# A nanobody against the N-terminal strand of uracil phosphoribosyltransferase

The surface this nanobody covers on uracil phosphoribosyltransferase from Thermoprotei includes a hydrophobic strand near the N terminus, the loops flanking it, and a nearby helix and strand. The binder's CDR3 lies along the N-terminal strand, while CDR2 faces the helix. All structures here are computer models, and every effect on binding is predicted from them rather than measured.

Target sequence: MPLFVLSKPITLHFLTQLRSKNTDQITFRKTLVRLGRIIGYEILNMLDYNIIEVETPLGVKAKGVYIYDLENIVIISILRAATPLVEGLLKALPTARLGVIAASRKETQVNLGYPKEMEVEIFYNKIPEINIKDNVIIADPMIATASTMLKALNIIKDKKPKRIFIVSIIISEYGLKRILESYPDVNIITVSIDPELDNRGYILPGLGDAGDRAFG

Starting nanobody: QVQLVESGGGLVQAGGSLRLSCAASGSLSDYLMVGWYRQAPGKQRELVAAIISSSLEVYADSVKGRFTISRGNAKNTVYLQMNSLSVEDTAVYYCAAGARDGVYVFSPDNPNAYWGQGTQVTVSS

A model of the two together, with the target as the first chain:
């Protein structure tokens, strides 16, 4: 299973802006868009392509590349925090079809503490048709326990796409382990793997709640 | 760039144990992945075990419960403890350090990794 951690200076610069408590809401959203575009270009380098020739205005042929998989991309946005990240992905992948998934915590037995593994329910699911030619990108800027991502993966895997990509900005070691154990065939792209979750399920050091920081 | 040197290979009887060591020319803590691959004759190189990020251990299904990967106290060493060895574990074992960008877990080839020269492990029946 491919795991890509994009730790070049430009992606780390933007990650630093997202982590800082002093970064305002507008800058936070714009920085997610910038990271989404960078990640989208990295995904383009992973897709299938043909060697082709094109004729220049001088009447001479030049060897080139056409990424034909670009025509078969579906982006799934995990609402709400992925919205600006997906805006950035669309700048790199402009022909992609879009879907959305939203989840909330299931109503469960009353507990005095925060459960180590959150149970979630998908309450909104609007995704386009997916077939064997499609490359599916599931985007969520923060993957903490991975509970929502695992539910989304279960839905998407049943549709048997060509490839599945998970896109995050930060994934916890705990969430990463859960995904690797359950879905060893998916491609994971992130900027950082953070070592811990707190007792509320927040990633440490993380960046707080990405939805709240982007939208209030 | 890091240079990696494996040691601890050799001949062992089935059911026996070996401990492989990998010494690096510099710190391994800067790498996203450090781990062990192996290549049996006529087969592709395969992942055996790796440490990803700070502490995430991954193992091939064929070695789970028998092999343990660990870091040394010094930042430049990785170990593979191999217990309950069988003939099917006979291979050249390679230490690898994956760059922070583009790590392929469970890939037989990792084009962004630095590799050691390998150490032979032979398990006799």
């Amino acid at each position: 299973m491919p795991l890509f951690v994009l730790s070049k200076p430009i992606t780390l610069h933007f990650l630093t802006q997202l982590r800082s408590k002093n970064t305002d809401q507008i800058t936070f959203r714009k920085t997610l868009v910038r990271l989404g575009r960078i990640i989208g270009y990295e995904i383009l380098n992973m897709l299938d392509y043909n060697i082709i020739e094109v004729e220049t205005p001088l009447g001479v042929k030049a060897k080139g590349v056409y990424i034909y998989d670009l025509e078969n991309i579906v982006i799934i946005s995990i609402l709400r925090a992925a919205t600006p990240l997906v805006e950035g992905l669309l700048k790199a992948l402009p022909t992609a079809r879009l879907g959305v998934i939203a989840a909330s915590r299931k109503e469960t037995q009353v507990n005095l503490g925060y459960p180590k593994e959150m149970e979630v329910e998908i309450f909104y699911n609007k995704i386009p048709e997916i077939n064997i030619k499609d490359n599916v990108i599931i985007a969520d800027p923060m993957i903490a326990t991975a509970s929502t991502m695992l539910k989304a993966l279960n839905i998407i895997k049943d549709k048997k796409p060509k490839r599945i990509f998970i896109v995050s900005i930060i994934i916890s070691e705990y969430g990463l382990k859960r995904i690797l154990e359950s879905y060893p065939d998916v491609n994971i792209i992130t900027v950082s793997i953070d070592p811990e979750l707190d007792n509320r399920g927040y990633i440490l050091p993380g960046l707080g709640d990405a939805g709240d920081r982007a939208f209030g | 760039q890091v240079q990696l040197v494996e040691s601890g290979g050799g001949l062992v009887q089935a059911g026996g144990s070996l401990r492989l060591s990998c010494a690096a020319s510099g710190s391994l803590s800067d790498y996203l992945m450090v781990g062990w691959y192996r290549q049996a004759p006529g087969k592709q190189r395969e992942l055996v075990a790796a440490i990803i990020s700070s502490s995430l251990e991954v193992y091939a299904d064929s070695v789970k419960g028998r092999f343990t990967i660990s870091r040394g106290n010094a930042k430049n060493t990785v170990y593979l403890q191999m217990n309950s060895l069988s003939v099917e574990d006979t291979a050249v074992y390679y230490c690898a350090a994956g760059a922070r960008d583009g790590v392929y877990v469970f890939s037989p080839d990792n084009p962004n990794a630095y590799w050691g020269q390998g150490t032979q492990v032979t398990v006799s029946s």

Numbering runs sequentially along each chain and follows no antibody scheme. Mutations are always in the binder, and each variant is built on and compared with the baseline, the best design so far.

## CDR3 and the target's lysine

What happens when CDR3 takes D101→V/G102→L/Y104→F? Predicted affinity is lower. In the baseline, D101 forms a salt bridge with target K8, G102 only grazes the strand, and Y104 rests against target P2 and F4. The mutations remove a charge and a hydroxyl and add bulk at 102, but the variant cannot be placed reliably, so the cause stays open.

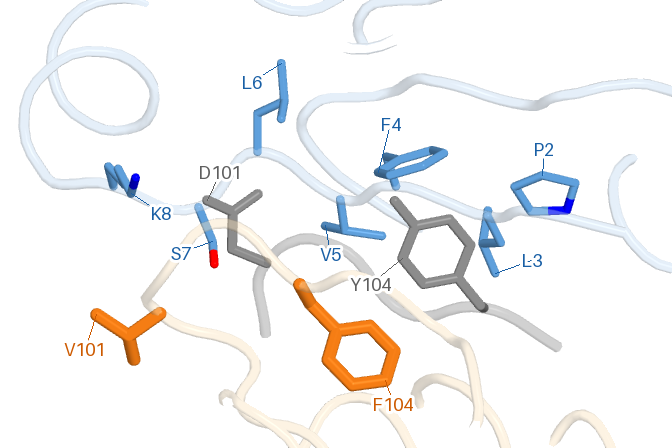
D101→V and Y104→F laid onto the baseline pose beside target P2 through K8, with old side chains gray, new ones orange and target residues blue. In every panel, a dashed line is a polar contact in that particular model; the description keeps to bonds found in a majority of the models.

And D101→G alone? It is predicted to be harmless but no real gain, so the baseline stays. Glycine gives up the packing and salt bridge with target K8 and makes a backbone hydrogen bond with target V5. The salt bridge appears dispensable, perhaps because backbone pairing compensates.

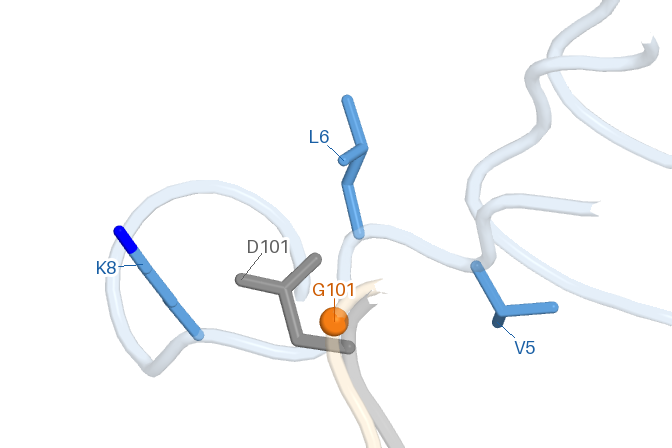
D101→G beside target V5, L6 and K8.

## CDR2, CDR1 and the helix side

How does CDR2 respond to S55→H/L56→R? This variant underperforms in silico. S55 originally hydrogen-bonds to target E173, and L56 lies against L176 and K177 of the target helix. No dependable pose emerges, though arginine plausibly suits a leucine and a positively charged lysine poorly.

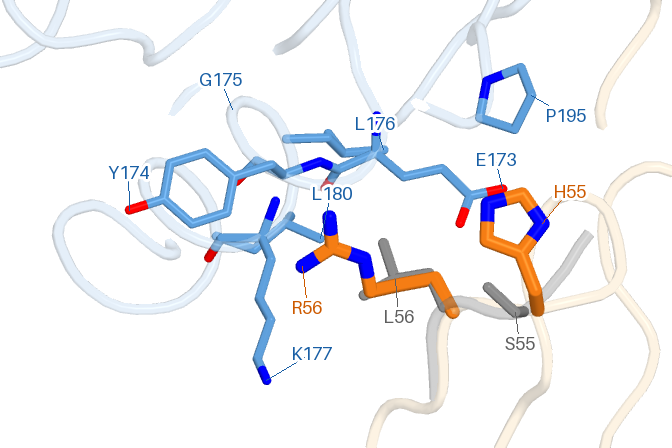
S55→H/L56→R laid onto the baseline pose near target E173, L176, K177 and L180.

What about L32→I/S53→Y/F106→W, one mutation in each CDR? The combination is predicted to be harmful. Beforehand, L32 touches target V5, S53 hydrogen-bonds to target E173 while nestling against I193, and F106 scarcely reaches target M1. Tyrosine may be too large for the serine's place, but the new arrangement is uncertain and no mutation is isolated.

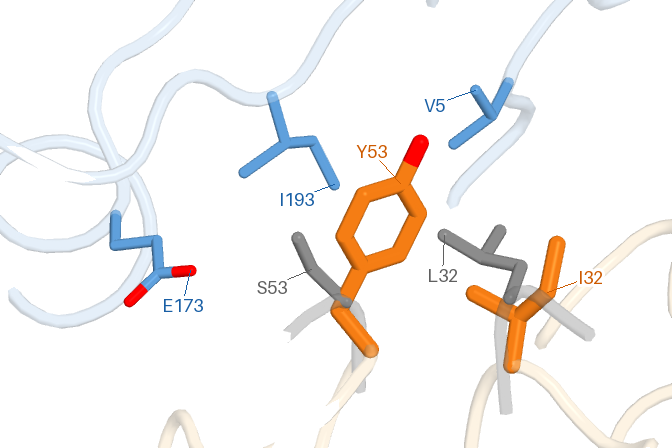
S53→Y and L32→I with target V5, E173 and I193.

Where does I52→L/S53→E/V105→D lead? To lower predicted affinity. Binder I52 and V105, from CDR2 and CDR3, both lean on target L3 in the baseline. With no trustworthy model of the new complex, we can only infer that aspartate is a poor partner for that leucine, or that glutamate at 53 repels target E173.

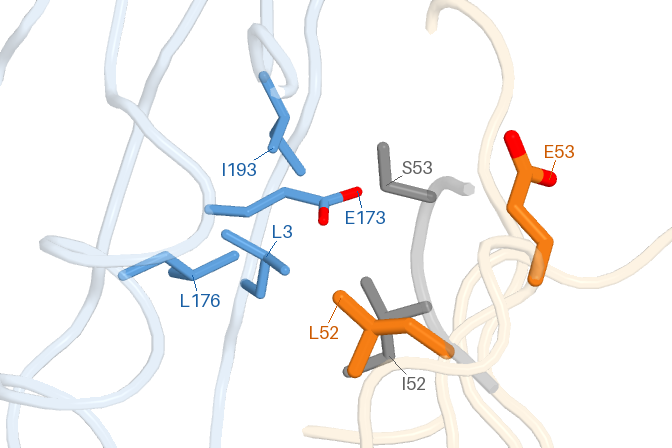
I52→L and S53→E among target L3, E173, L176 and I193.

How does I52→L/S54→I/S55→A fare, all within CDR2? It underperforms the baseline in silico. Both serines hydrogen-bond to target E173, and neither replacement has a hydroxyl to offer the carboxylate. That is a reasonable explanation, although the variant's contacts are unresolved and the change at 52 may contribute.

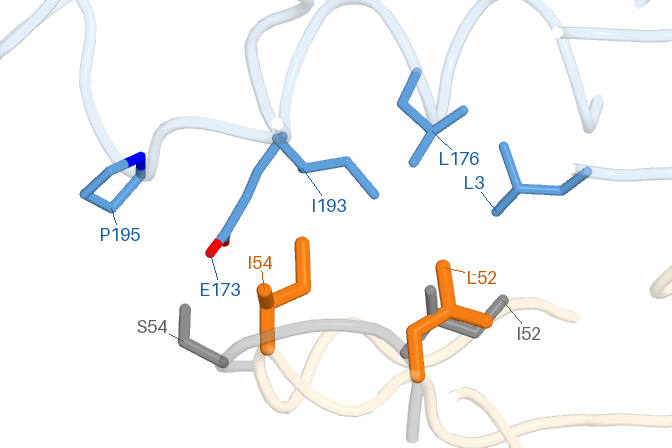
S54→I and I52→L with target L3, E173, I193 and P195.

What if L32→Y/I52→L alters CDR1 and CDR2 together? The pair is predicted to be harmful, and the starting design remains the baseline. The original residues meet target V5 and L3, respectively, and the variant finds no convincing pose. An aromatic ring or different branching may fit this strand less well, but I52→L never appears alone, so its share is unknown.

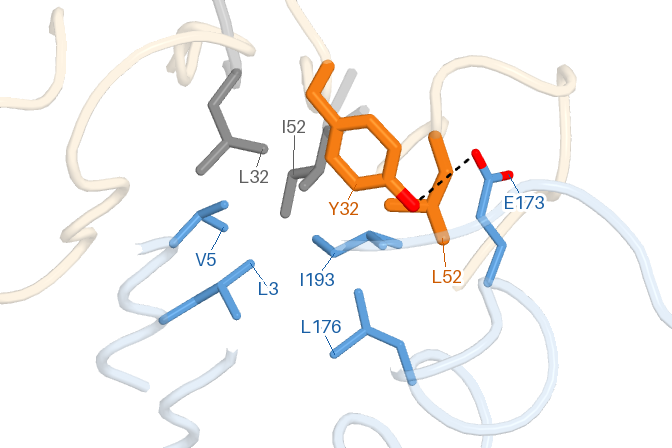
L32→Y/I52→L near target L3, V5, E173 and I193.

## CDR3 along the N-terminal strand

What does G102→M do in CDR3? It is predicted to be helpful, and this variant becomes the baseline. Where glycine hardly met the strand, methionine lays a flexible, nonpolar side chain against target F4. Binder L32 and V103 gain packing with target L3, and D101 trades its salt bridge to target K8 for a backbone hydrogen bond with V5, while Y104 leaves target F4. The benefit may come from this wider adjustment as well as the methionine's own contact.

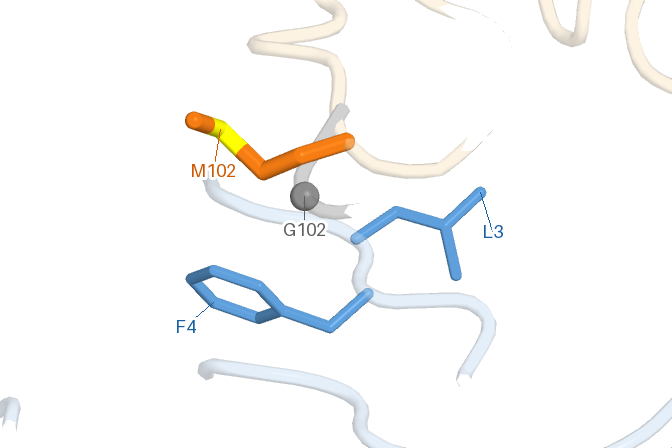
G102→M beside target L3 and F4.

Just along the loop, what comes of V103→L/Y104→L? Predicted affinity is much lower. In the baseline, V103 both packs against target L3 and pairs with its backbone, and Y104 covers target P2. The variant's placement is too uncertain to explain the loss, but hydrophobic character alone is apparently not enough here.

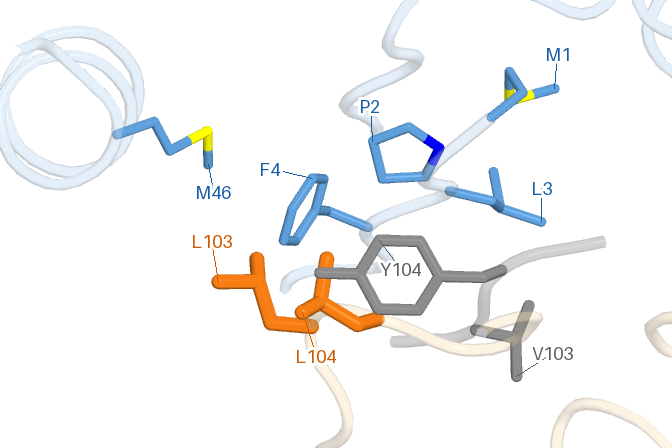
V103→L/Y104→L laid onto the baseline pose near target M1, P2, L3, F4 and M46.

And V103→G/Y104→N at the same positions? This variant outperforms the baseline by a wide margin in silico and replaces it. G103 keeps little contact, but N104 sits against target P2 and F4 and hydrogen-bonds to the backbone of L3. Backbone pairing with target L3 passes from binder 103 to V105, which releases target M1. Binder V58 and R100 gain contact with target M1 and S7, respectively, while L32 leaves target L3 and M102 leaves F4.

The loop seems to have shifted its alignment along the strand. Glycine's flexibility may allow this, and asparagine's amide suits an exposed backbone, but neither mutation can be credited alone.

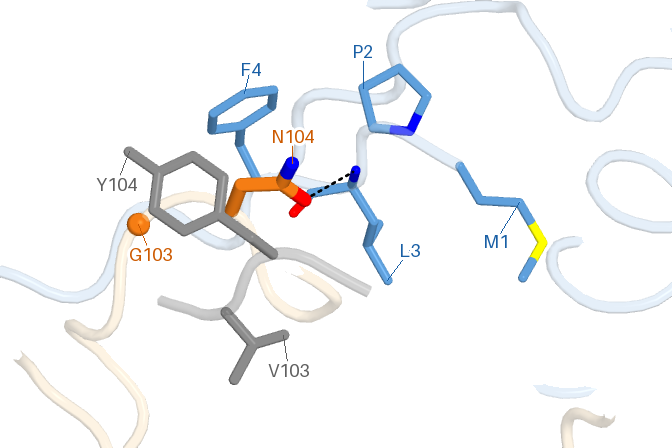
V103→G/Y104→N with target M1 through F4, the old binder laid onto the new pose.

## Around target E173 and S7

Back in CDR2, what is the effect of S53→G? Predicted affinity is essentially unchanged, and serine stays. S53 hydrogen-bonds to target E173 and the backbone of I193 and packs against both, whereas glycine merely brushes E173. The contacts do not explain why their loss costs so little.

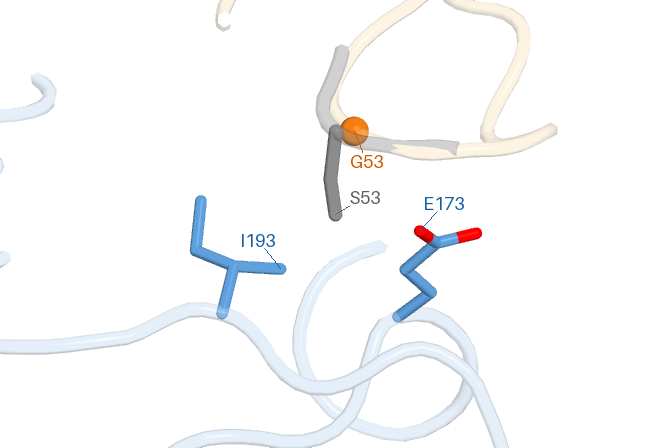
S53→G beside target E173 and I193.

How does CDR3 take G98→V/D101→G/M102→G? Predicted affinity is higher, and all three mutations are carried forward. Position 98 has no persistent target contact before or after, and 101 keeps its backbone hydrogen bond to target S7. M102 has already lost its hold on the target, and the restored glycine only skims target V5. With contacts so similar, the gain may lie in loop shape. A side chain that helps in one arrangement can evidently become unnecessary in another.

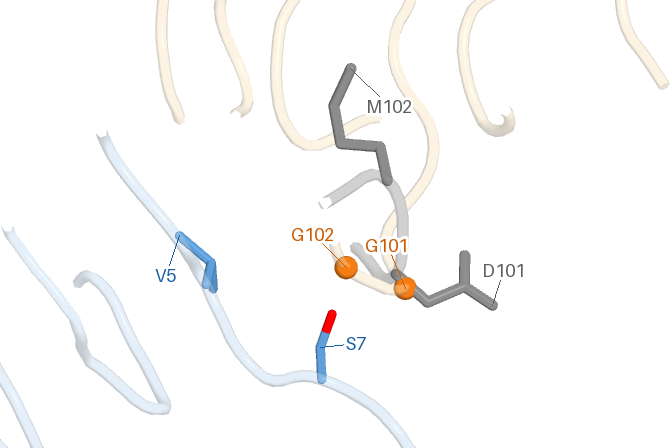
D101→G and M102→G near target V5 and S7.

What follows from L56→E/G101→N/F106→I, spanning CDR2 and CDR3? The set is predicted to be very harmful. In the baseline, L56 lies against target E173, L176 and K177, the G101 backbone bonds to target S7, and F106 now covers target M1 and L3. No reliable pose shows what replaces these contacts. A negative charge beside target E173 is one suspect, as are the lost ring and a less flexible loop.

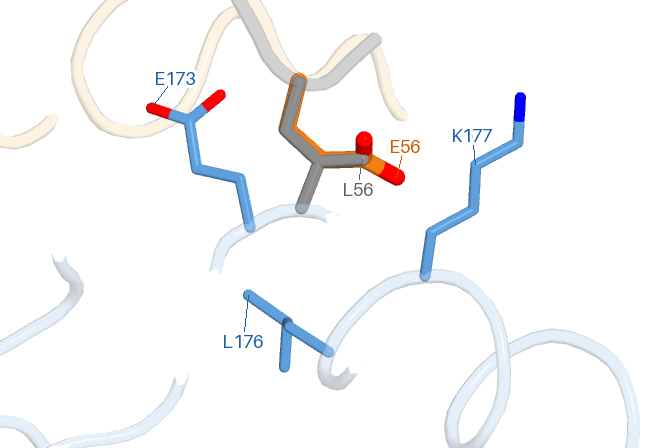
L56→E with target E173, L176 and K177.

What about S54→N/G103→L in those same loops? It underperforms badly in silico. N54 keeps the backbone hydrogen bond to target E173 and reaches P195, but loses serine's side-chain bond to E173. L103, like glycine, hardly engages target L3 and F4, while G102 gains backbone pairing with target V5. The lost hydroxyl or reduced freedom at 103 may outweigh the new contacts.

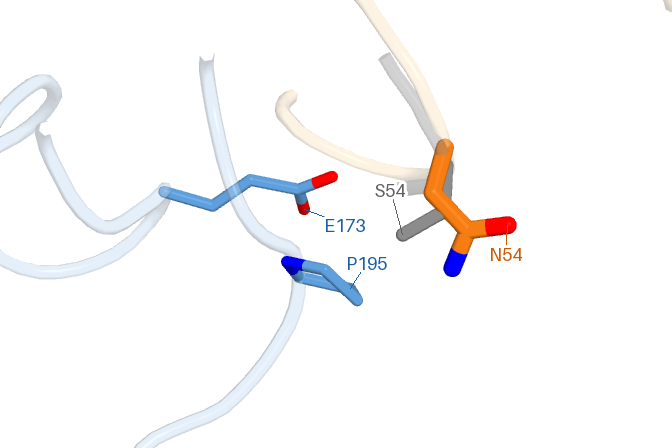
S54→N beside target E173 and P195.

## The whole interface

The best design overall carries G98→V/D101→G/V103→G/Y104→N, with 102 back at its original glycine. Its predicted affinity is far higher than the starting design's, and its interface is modelled with confidence.

Final nanobody: QVQLVESGGGLVQAGGSLRLSCAASGSLSDYLMVGWYRQAPGKQRELVAAIISSSLEVYADSVKGRFTISRGNAKNTVYLQMNSLSVEDTAVYYCAAVARGGGNVFSPDNPNAYWGQGTQVTVSS

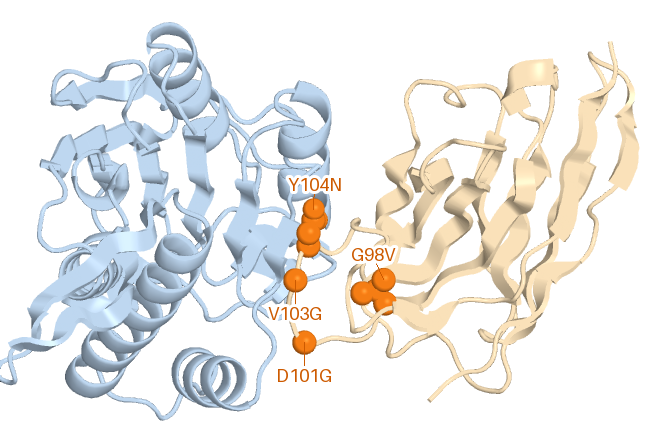
The final complex, with the target pale blue, the binder pale orange and side chains that differ from the start as orange spheres.

What, then, does this target want? Along its N-terminal strand, the predictions favor a CDR3 that reaches the backbone: glycines at 101 to 103, an amide at N104, and V105 paired with target L3. Nonpolar binder residues L32, V58, V105 and F106 cover target V5, M1 and L3, and a salt bridge to target K8 appears optional.

At the helix, they favor small hydrogen-bond donors, S54 and S55, around target E173, with nonpolar L56 against target L176 and K177. Binder position 53 accepts serine or glycine. They discourage bulk or charge at 53 to 55, charge at 56 or 105, and leucine at 103, though each of these cautions rests on variants with several mutations.